# Designing a minibinder against a DUF2507 domain-containing protein

The target was a DUF2507 domain-containing protein from Bacillaceae.

Target sequence: MVPMFAYELLRDILIPEMLGKDTDEISYWVGKHIARTFPLLSVEEISSFFKEAAWGHLELVEQNKKEMKLELTGEIVERRLLMHDEPSFRLEAGFIAEQIQSQKNIITEAHEEIAKRKKKVYFIVRWDLKDHVQGEI

Starting binder sequence: LEDLIKEFKKRYKEAGGDPAEMLETLLDFVSEVAAARRADGGDDGEFSKEEKFEVAEVIVEFYIKLFKNPDFVRYLRSQ

This is the structural model for those sequences.
């Protein structure tokens, strides 16, 4: 049996086929909602969750007052990039954005930048220091 | 679509904690939703955004239960 293959099939083929043009928006939403069930208190805990969820190796590579950059690598990431022209990482981006928003209590958004030649994905996470979270959406 | 979601939730509860059965159940659900879209033919074979969010809620529930399943987490670690 090959559960990892079936796990990848769901993410990279079936969900996009089902959601069509709304795949990225809804995957971002899904990631945020998963994150709300598994609140994490640090970037290190987010990285540990990524490892346990088989999403890859996640590492903080840069941070300043308004943003951070995370790097996603690993065999699972490399396989998804090899096997698909434009695999979506919007679910992971939404998960990260929600975790950082909760940790900082500041409205936070994220997007991914795929570096296919380097076999990596970057997440650019941004917040505005004057935009505090006021309620649930 | 609503009937399919109810049937999926029923089968999902019956699968218990078996990761292979949980995933198979979700794959069957996705396939049946896609087939139902084509059979209805109504709105150009595409779900409304509201219907897509109903499916997204099922997907969220699946991931949450999967990640809370100690047998599945242990299986992933062994890979």
């Amino acid at each position: 049996m090959v559960p990892m293959f079936a796990y990848e099939l769901l993410r990279d083929i079936l969900i996009p086929e089902m959601l069509g043009k709304d795949t990225d928006e809804i995957s971002y939403w899904v990631g945020k909602h998963i994150a709300r069930t598994f609140p994490l208190l640090s970037v290190e805990e987010i990285s540990s969750f990524f490892k346990e969820a088989a999403w890859g190796h996640l590492e903080l590579v840069e941070q300043n007052k308004k943003e951070m950059k995370l790097e996603l690598t690993g065999e699972i990431v490399e396989r998804r990039l090899l096997m698909h022209d434009e695999p979506s990482f919007r679910l992971e981006a939404g998960f990260i954005a929600e975790q950082i928003q909760s940790q900082k209590n500041i409205i936070t958004e994220a997007h991914e930048e795929i570096a296919k030649r380097k076999k990596k994905v970057y997440f650019i996470v941004r917040w505005d220091l004057k935009d505090h979270v006021q309620g649930e959406i | 679509l609503e009937d399919l979601i109810k049937e999926f939730k029923k089968r999902y509860k019956e699968a218990g904690g078996d990761p292979a059965e949980m995933l198979e159940t979700l794959l069957d659900f996705v396939s049946e939703v896609a087939a139902a879209r084509r059979a209805d033919g109504g709105d150009d074979g595409e779900f409304s955004k509201e219907e897509k969010f109903e499916v997204a809620e099922v997907i969220v529930e699946f991931y949450i239960k999967l990640f809370k399943n100690p047998d599945f987490v242990r299986y992933l670690r062994s890979q």

All structures and binding changes described here were computed predictions, and none was measured.

## Ile64 to Leu and Leu76 to Met

Introducing Ile64 to Leu and Leu76 to Met into the binder was predicted to lower binding. Leu64, in helix 3, still met target Thr37 and Phe38 and added target Ile34, which the binder's Tyr63 let go. Met76, in helix 4, lost the leucine's packing against target Ala53 and Ala54. Either replacement could have been responsible. The baseline, meaning the best design so far, remained the starting sequence.

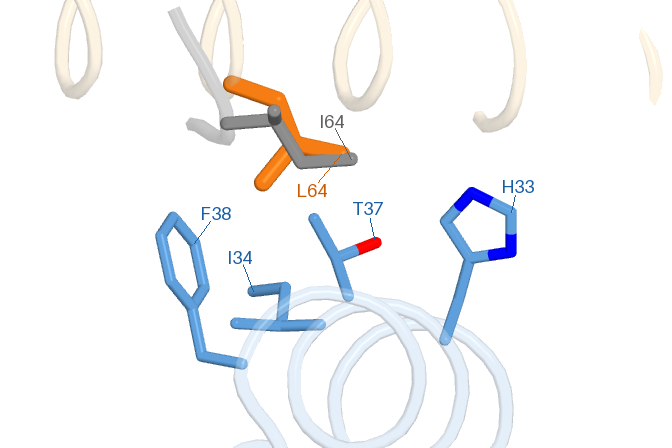
Ile64 to Leu, with the old side chain gray, the new one orange, and target His33, Ile34, Thr37 and Phe38 blue. Dashes in these pictures mark polar contacts in a single prediction; the discussion ignores those that don't recur across predictions.

## Ile64 to Tyr and Tyr75 to Trp

Predicted binding after Ile64 to Tyr and Tyr75 to Trp was greatly reduced. Ile64 had rested against target Thr37 and Phe38, and Tyr75 against target Pro3. Both replacements added bulk, so crowding was plausible, but the complex was too uncertain to show it. Neither was kept.

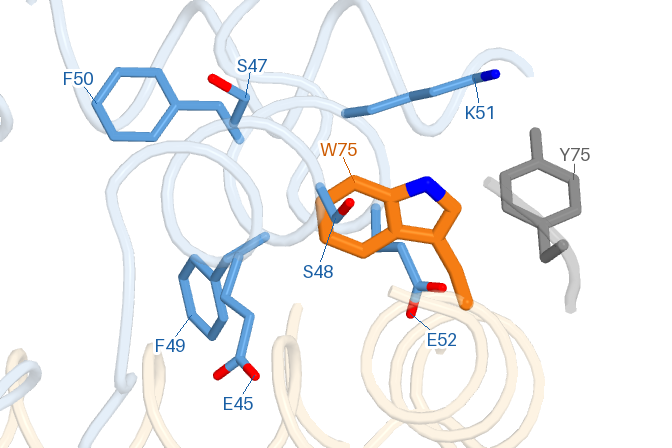
Tyr75 to Trp, with the candidate laid onto the baseline's pose, near target Phe49, Phe50, Lys51 and Glu52.

## Ala56 to Leu, Tyr63 to Leu and Lys68 to Asn

Computed affinity after Ala56 to Leu, Tyr63 to Leu and Lys68 to Asn fell sharply. In the baseline, Ala56 touched target Trp29, Tyr63 met target Ile34 and Leu91, and Lys68 lay against target Phe38. With these changes spread along helix 3, the candidate could not be placed reliably, and it was dropped.

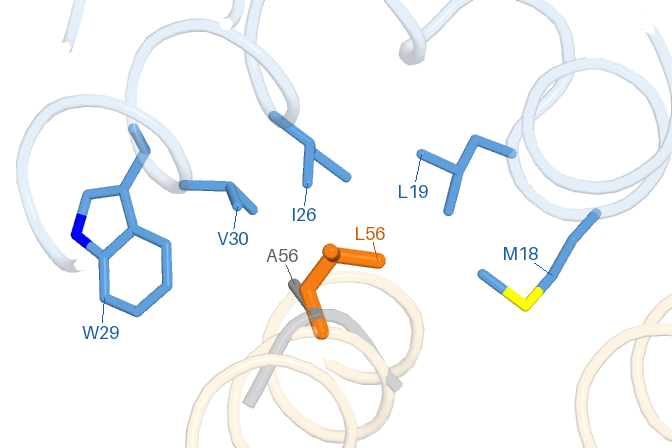
Ala56 to Leu beside target Met18, Leu19, Ile26, Trp29 and Val30.

## Ala56 to Asn and Val73 to Phe

With Ala56 to Asn and Val73 to Phe, the binder's modelled hold loosened greatly. No trustworthy arrangement emerged, and the baseline stood. Val73 had only grazed target Glu52, whereas Ala56 had sat against target Trp29. Together with the leucine candidate, this suggested little room at position 56, although neither replacement there was tested alone.

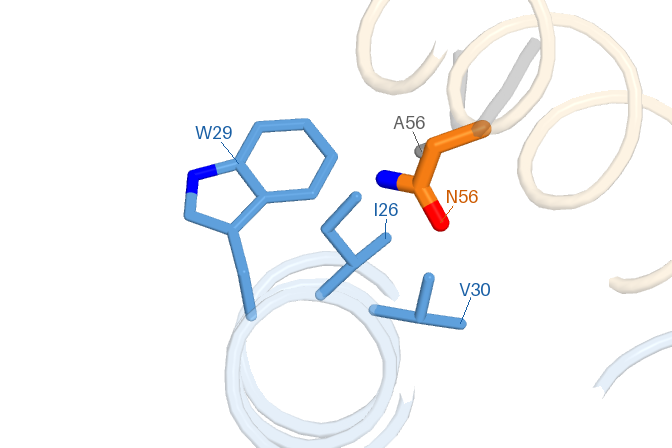
Ala56 to Asn beside target Ile26, Trp29 and Val30.

## Ala20 to Ser, Tyr63 to Ala and Ile64 to Pro

Introducing Ala20 to Ser, Tyr63 to Ala and Ile64 to Pro was predicted to lower binding severely. Ala20 had been peripheral. The complex was uncertain, but chemistry offered possible causes: Ala63 lacked the ring that had met target Ile34 and Leu91, and proline, which cannot donate a backbone hydrogen bond, may have disrupted helix 3. The candidate was discarded.

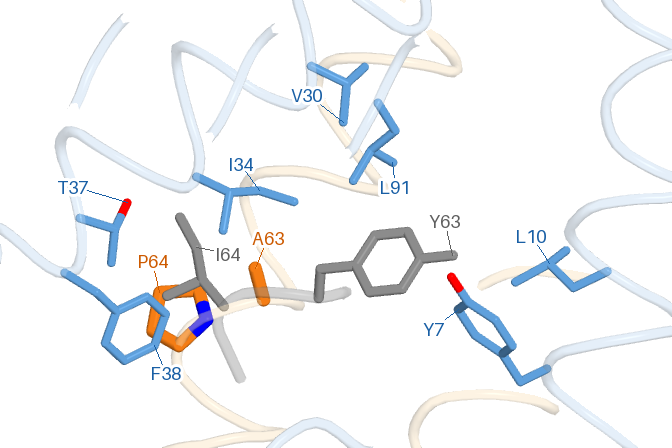
Tyr63 to Ala and Ile64 to Pro near target Tyr7, Ile34, Thr37, Phe38 and Leu91.

## Val60 to Ala and Arg77 to Leu

Predicted binding after Val60 to Ala and Arg77 to Leu was about unchanged. Ala60 still reached target His33 but no longer Trp29 or Val30, and Leu77 gave up a salt bridge to target Glu52. New packing by the binder's Leu76 on target Pro3 and Tyr7, and by its Ile64 on target Ile34, may have compensated. The baseline stayed.

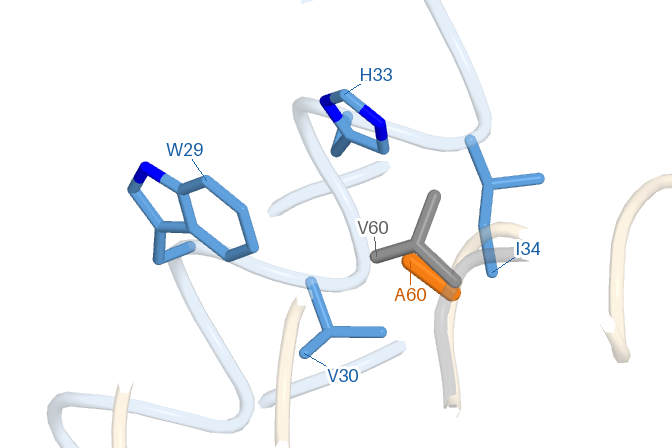
Val60 to Ala beside target Trp29, Val30, His33 and Ile34.

## Lys68 to Met and Tyr75 to Arg

Computed affinity after Lys68 to Met and Tyr75 to Arg was reduced. Met68 preserved the contact with target Phe38, while Arg75 exchanged packing on target Pro3 for a salt bridge to target Glu52. The binder shifted, separating its Phe67 from target Ile34 and its Phe72 from target Tyr7. The new charge pair apparently did not repay those losses, and neither replacement was kept.

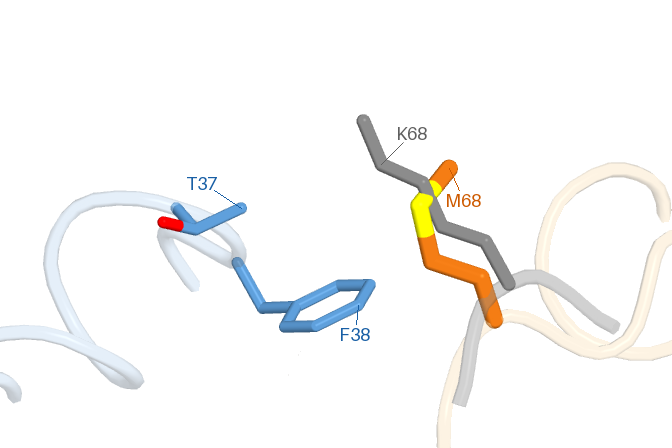
Lys68 to Met beside target Thr37 and Phe38.

## Glu46 to Lys and Phe67 to Tyr

With Glu46 to Lys and Phe67 to Tyr, the modelled hold loosened. Lys46, in a loop, removed a negative charge near target Asp22, which would ordinarily be welcome. However, Phe67 had nestled among target Ile34, Phe38, Phe49, Ala53 and Trp55, and Tyr67 retained only Ala53. That hydrophobic pocket probably accommodated a hydroxyl poorly. The candidate was set aside.

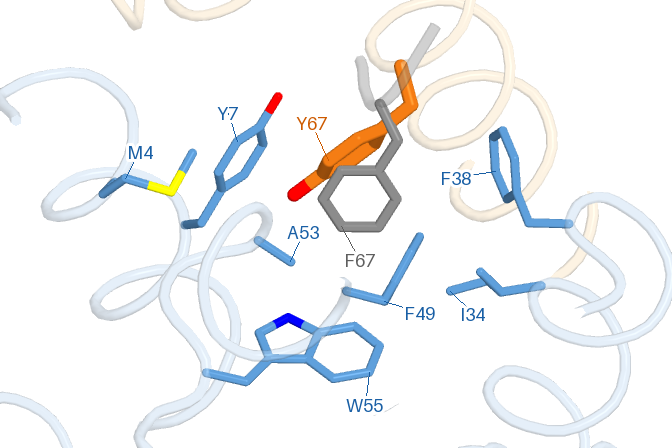
Phe67 to Tyr among target Ile34, Phe38, Phe49, Ala53 and Trp55.

## Ala34 to Ile and Phe47 to Met

Introducing Ala34 to Ile and Phe47 to Met was predicted to raise binding. The binder's Ala34, in helix 2, had made no lasting contact, but isoleucine reached target Leu14, Glu17 and Met18. In the following loop, flexible Met47 settled against target Met18, which phenylalanine had only brushed. Fuller burial of this largely hydrophobic patch likely explained the gain. Both replacements entered the baseline.

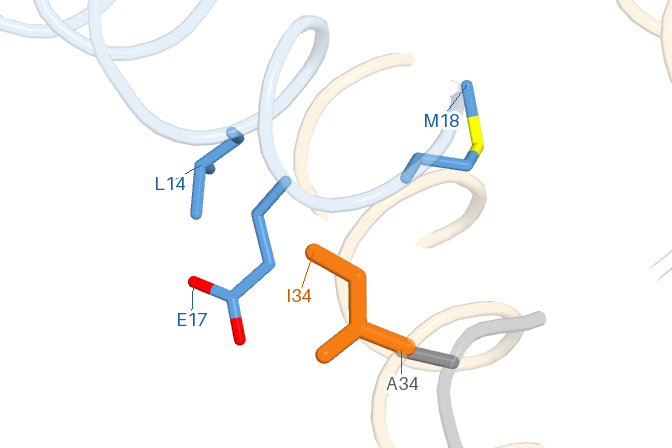
Ala34 to Ile beside target Leu14, Glu17 and Met18.

## Lys49 to Arg and Val60 to Tyr

Predicted binding after Lys49 to Arg and Val60 to Tyr dropped steeply. Arg49 formed salt bridges with target Asp22 and Glu25, so charge pairing seemed an unlikely cause. Tyr60 left target Trp29 and His33, kept Val30, and reached target Arg11, Ile15 and Leu91 as the binder moved. The ring probably could not fit where valine had sat. The baseline was retained.

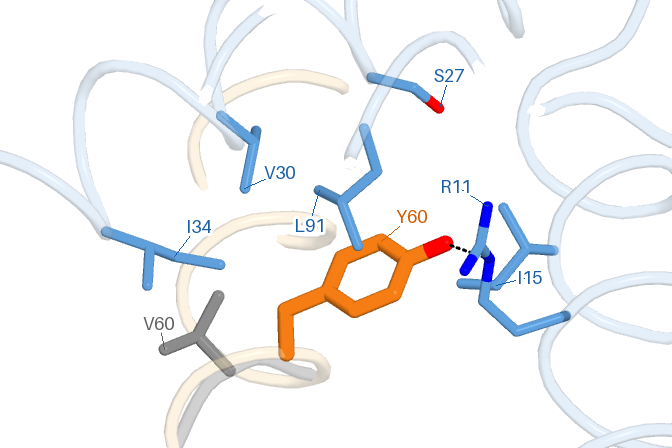
Val60 to Tyr, with the old binder laid onto the new pose, among target Arg11, Ile15, Val30 and Leu91.

## Tyr12 to Met and Arg77 to Leu

Computed affinity after Tyr12 to Met and Arg77 to Leu improved. Direct contacts did not explain it: position 12, in helix 1, had no stable target partner before or after, and position 77 merely went from skimming target Glu52 to skimming target Met4. The binder's Leu76 gained target Pro3 and Tyr7, as in the earlier Leu77 candidate, suggesting an indirect effect on helix 4. Both replacements were carried forward.

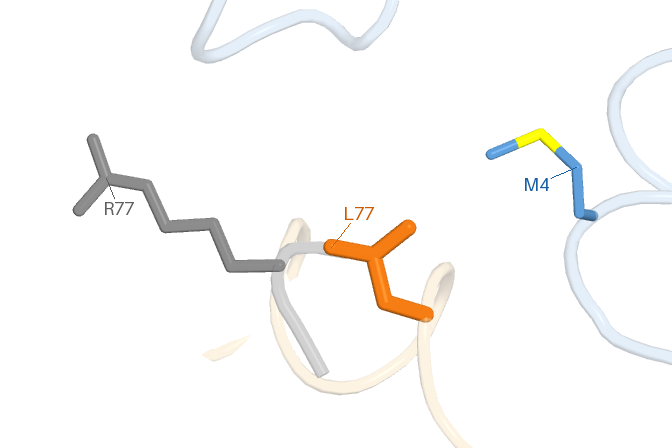
Arg77 to Leu near target Met4, with the old binder laid onto the new pose.

## Lys49 to Tyr and Val55 to Phe

With Lys49 to Tyr and Val55 to Phe, the modelled hold weakened. Lys49, in helix 3, had formed salt bridges with target Asp22 and Glu25, whereas tyrosine offered packing and a hydrogen bond to Glu25. Phe55 kept target Met18 and added Leu19, but the binder's Ile59 lost target Val30. Lost charge or added bulk could have accounted for the result, and neither replacement was kept.

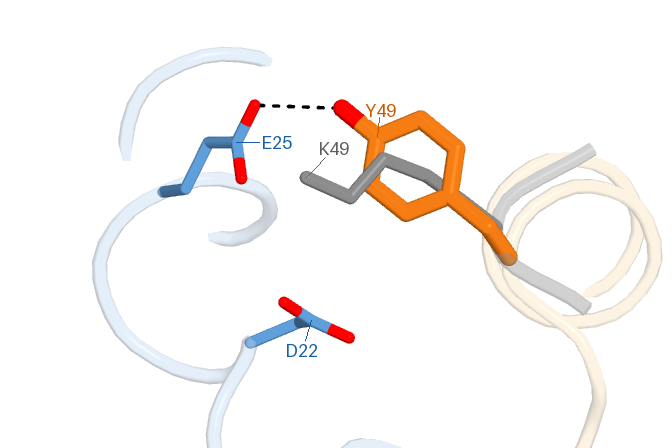
Lys49 to Tyr beside target Asp22 and Glu25.

## Leu26 to Val, Arg38 to Gln and Phe53 to Asn

Introducing Leu26 to Val, Arg38 to Gln and Phe53 to Asn was predicted to leave binding roughly intact. Val26 still met target Leu10, but Gln38 lost a salt bridge to target Glu17, and Asn53 lost packing on target Ile26 and Trp29. The binder's Lys49 salt bridges also vanished, while its Phe62 gained target Leu10. The contacts did not explain why so much was tolerated. The baseline stood.

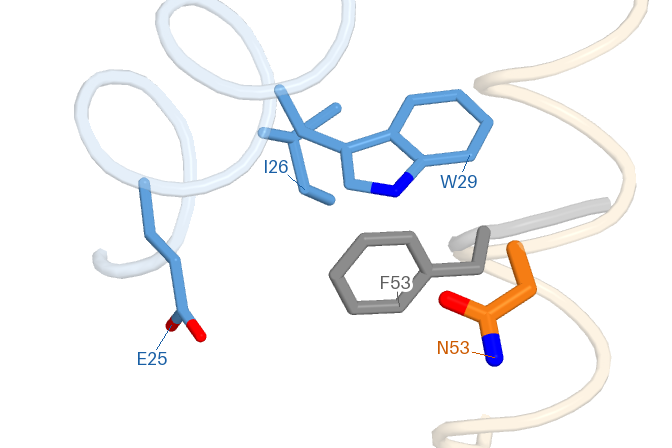
Phe53 to Asn beside target Glu25, Ile26 and Trp29.

## Ile34 to Leu and Val60 to Trp

Predicted binding after Ile34 to Leu and Val60 to Trp was greatly reduced. The binder's Leu34 maintained contact with target Glu17 and Met18. Trp60 behaved much as tyrosine had, leaving target Trp29 and His33 for a site including target Arg11, Ile15 and Leu91, and the binder again shifted. This strengthened the case for a size limit at position 60. The candidate was dropped.

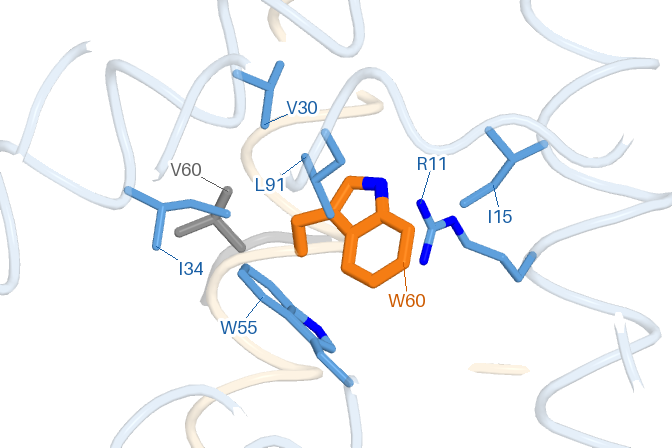
Val60 to Trp, with the old binder laid onto the new pose, among target Arg11, Ile15, Val30, Ile34 and Leu91.

## Val30 to Asp, Arg38 to Leu and Lys68 to Val

Computed affinity after Val30 to Asp, Arg38 to Leu and Lys68 to Val fell sharply. The binder's Val30, in helix 2, had covered target Leu14 and Met18. Aspartate put a negative charge on that patch and close to target Glu17, probably unfavorable in both respects. Leu38 also lost the salt bridge to target Glu17, Val68 lost target Phe38, and the binder moved. None was kept.

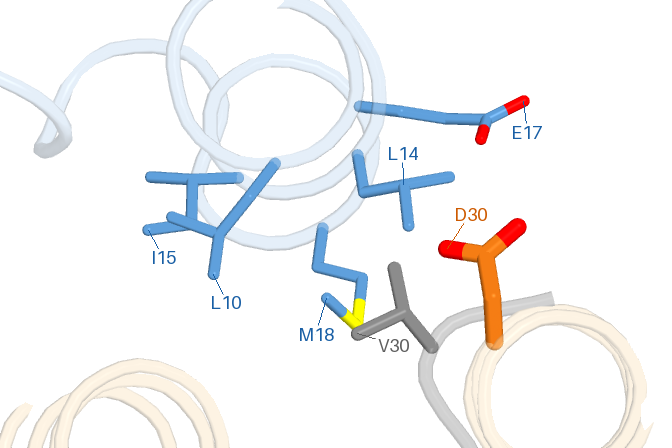
Val30 to Asp beside target Leu10, Leu14, Glu17 and Met18.

## Phe72 to Asp and Leu77 to Ala

With Phe72 to Asp and Leu77 to Ala, the modelled hold loosened. Phe72 had leaned on target Tyr7 and Ala53, but aspartate found no lasting partner, and position 77 remained marginal. The binder's Tyr75 and Leu76 also lost target Pro3, suggesting that helix 4 needed hydrophobic side chains to stay seated. The baseline was unchanged.

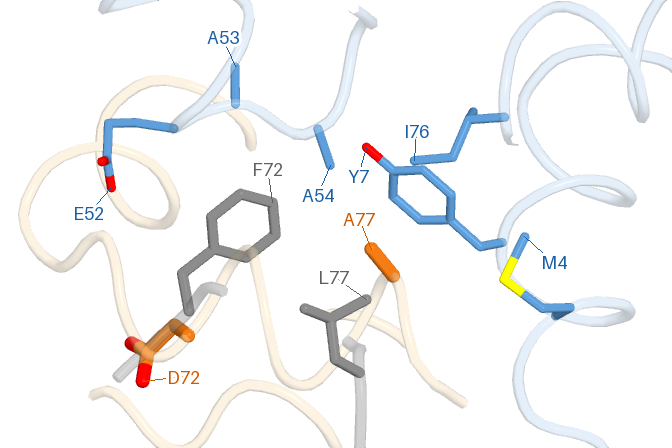
Phe72 to Asp and Leu77 to Ala near target Met4, Tyr7, Ala53 and Ala54.

## Val30 to Ala and Gln79 to Asn

Introducing Val30 to Ala and Gln79 to Asn was predicted to leave binding about the same. Ala30 still met target Leu14 and Met18, and the binder's terminal residue made no persistent contact in either form. Position 30 thus appeared to tolerate a smaller nonpolar side chain. The candidate did not displace the baseline.

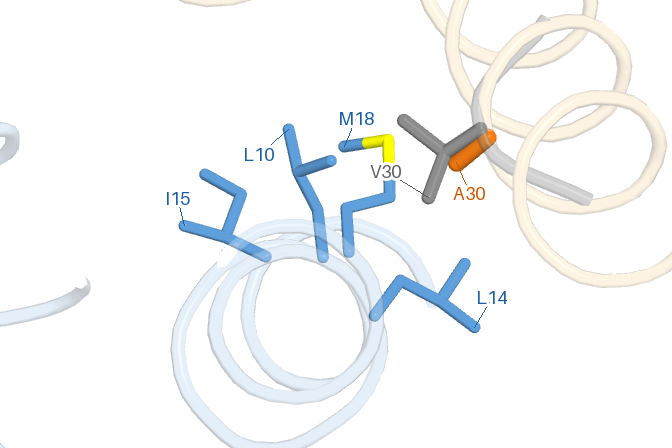
Val30 to Ala beside target Leu10, Leu14, Ile15 and Met18.

## Glu46 to Tyr, Phe53 to Pro and Val55 to Thr

Predicted binding after Glu46 to Tyr, Phe53 to Pro and Val55 to Thr was severely reduced, leaving no dependable complex to inspect. Glu46 had lain near target Asp22, Phe53 on target Ile26 and Trp29, and Val55 on target Met18. Since Asn53 had been tolerated, distortion of helix 3 by proline seemed likelier than loss of the ring, though the other replacements may have contributed. The candidate was discarded.

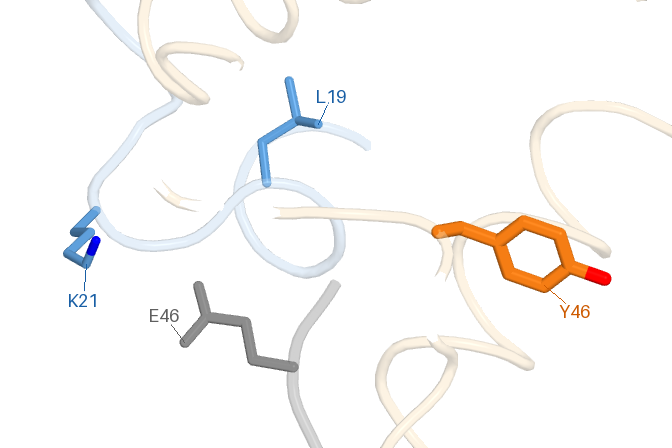
Glu46 to Tyr near target Leu19 and Lys21, with the candidate laid onto the baseline's pose.

## Ala56 to Gly, Val73 to Arg and Gln79 to Asn

Computed affinity after Ala56 to Gly, Val73 to Arg and Gln79 to Asn improved. Arg73 kept valine's contact with target Glu52 and added a hydrogen bond to the backbone of target Lys51. Gly56 gave up packing on target Trp29 but may have eased a tight fit, as the binder's Val55 gained target Leu19. Asn79 remained unengaged. Their contributions could not be separated, and all were carried forward.

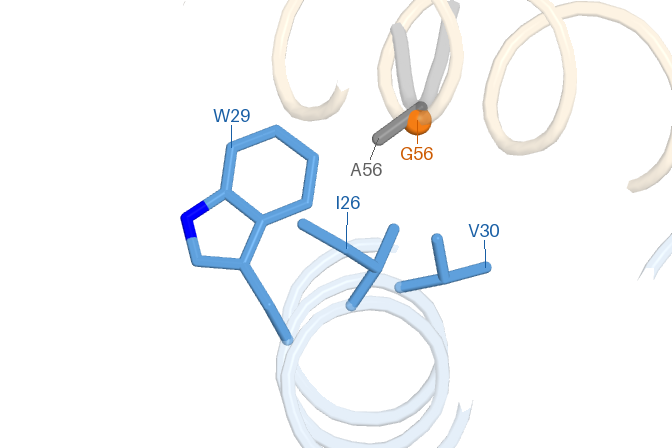
Ala56 to Gly beside target Ile26, Trp29 and Val30.

## The final design

This last candidate was the best overall, with far better predicted binding than the start and a confidently modelled interface. It carried Tyr12 to Met, Ala34 to Ile, Phe47 to Met, Ala56 to Gly, Val73 to Arg, Arg77 to Leu and Gln79 to Asn.

Final binder sequence: LEDLIKEFKKRMKEAGGDPAEMLETLLDFVSEVIAARRADGGDDGEMSKEEKFEVGEVIVEFYIKLFKNPDFRRYLLSN

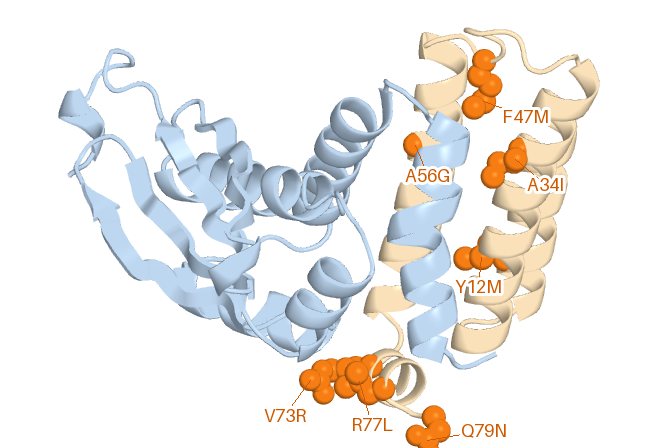
The whole final complex, with the target pale blue, the binder pale orange, and side chains that differ from the start as orange spheres.

## What this target wants from a binder

The predictions favored a hydrophobic face on binder helix 3, although every preference was inferred from replacements made in combination. Phe67 filled the pocket around target Phe38, Phe49 and Trp55, while Tyr63 and Ile64 packed nearby. Opposite target Trp29, small side chains fared best: glycine or alanine at 56, and valine or alanine at 60.

On one flank, the predictions favored covering target Leu14 and Met18 with the binder's Ile34, Met47 and a small nonpolar residue at 30. On the other, they favored binder Phe72, Tyr75 and Leu76 around target Pro3, Tyr7 and Ala53, with Arg73 reaching the target backbone. Positive side chains at binder positions 38, 49 and 52 complemented target Glu17, Asp22 and Glu25, though some of those salt bridges appeared dispensable.

The predictions disfavored candidates with large aromatics at binder position 60, residues larger than alanine at 56, a hydroxyl on the ring at 67, aspartate at 30 or 72, or proline within helix 3.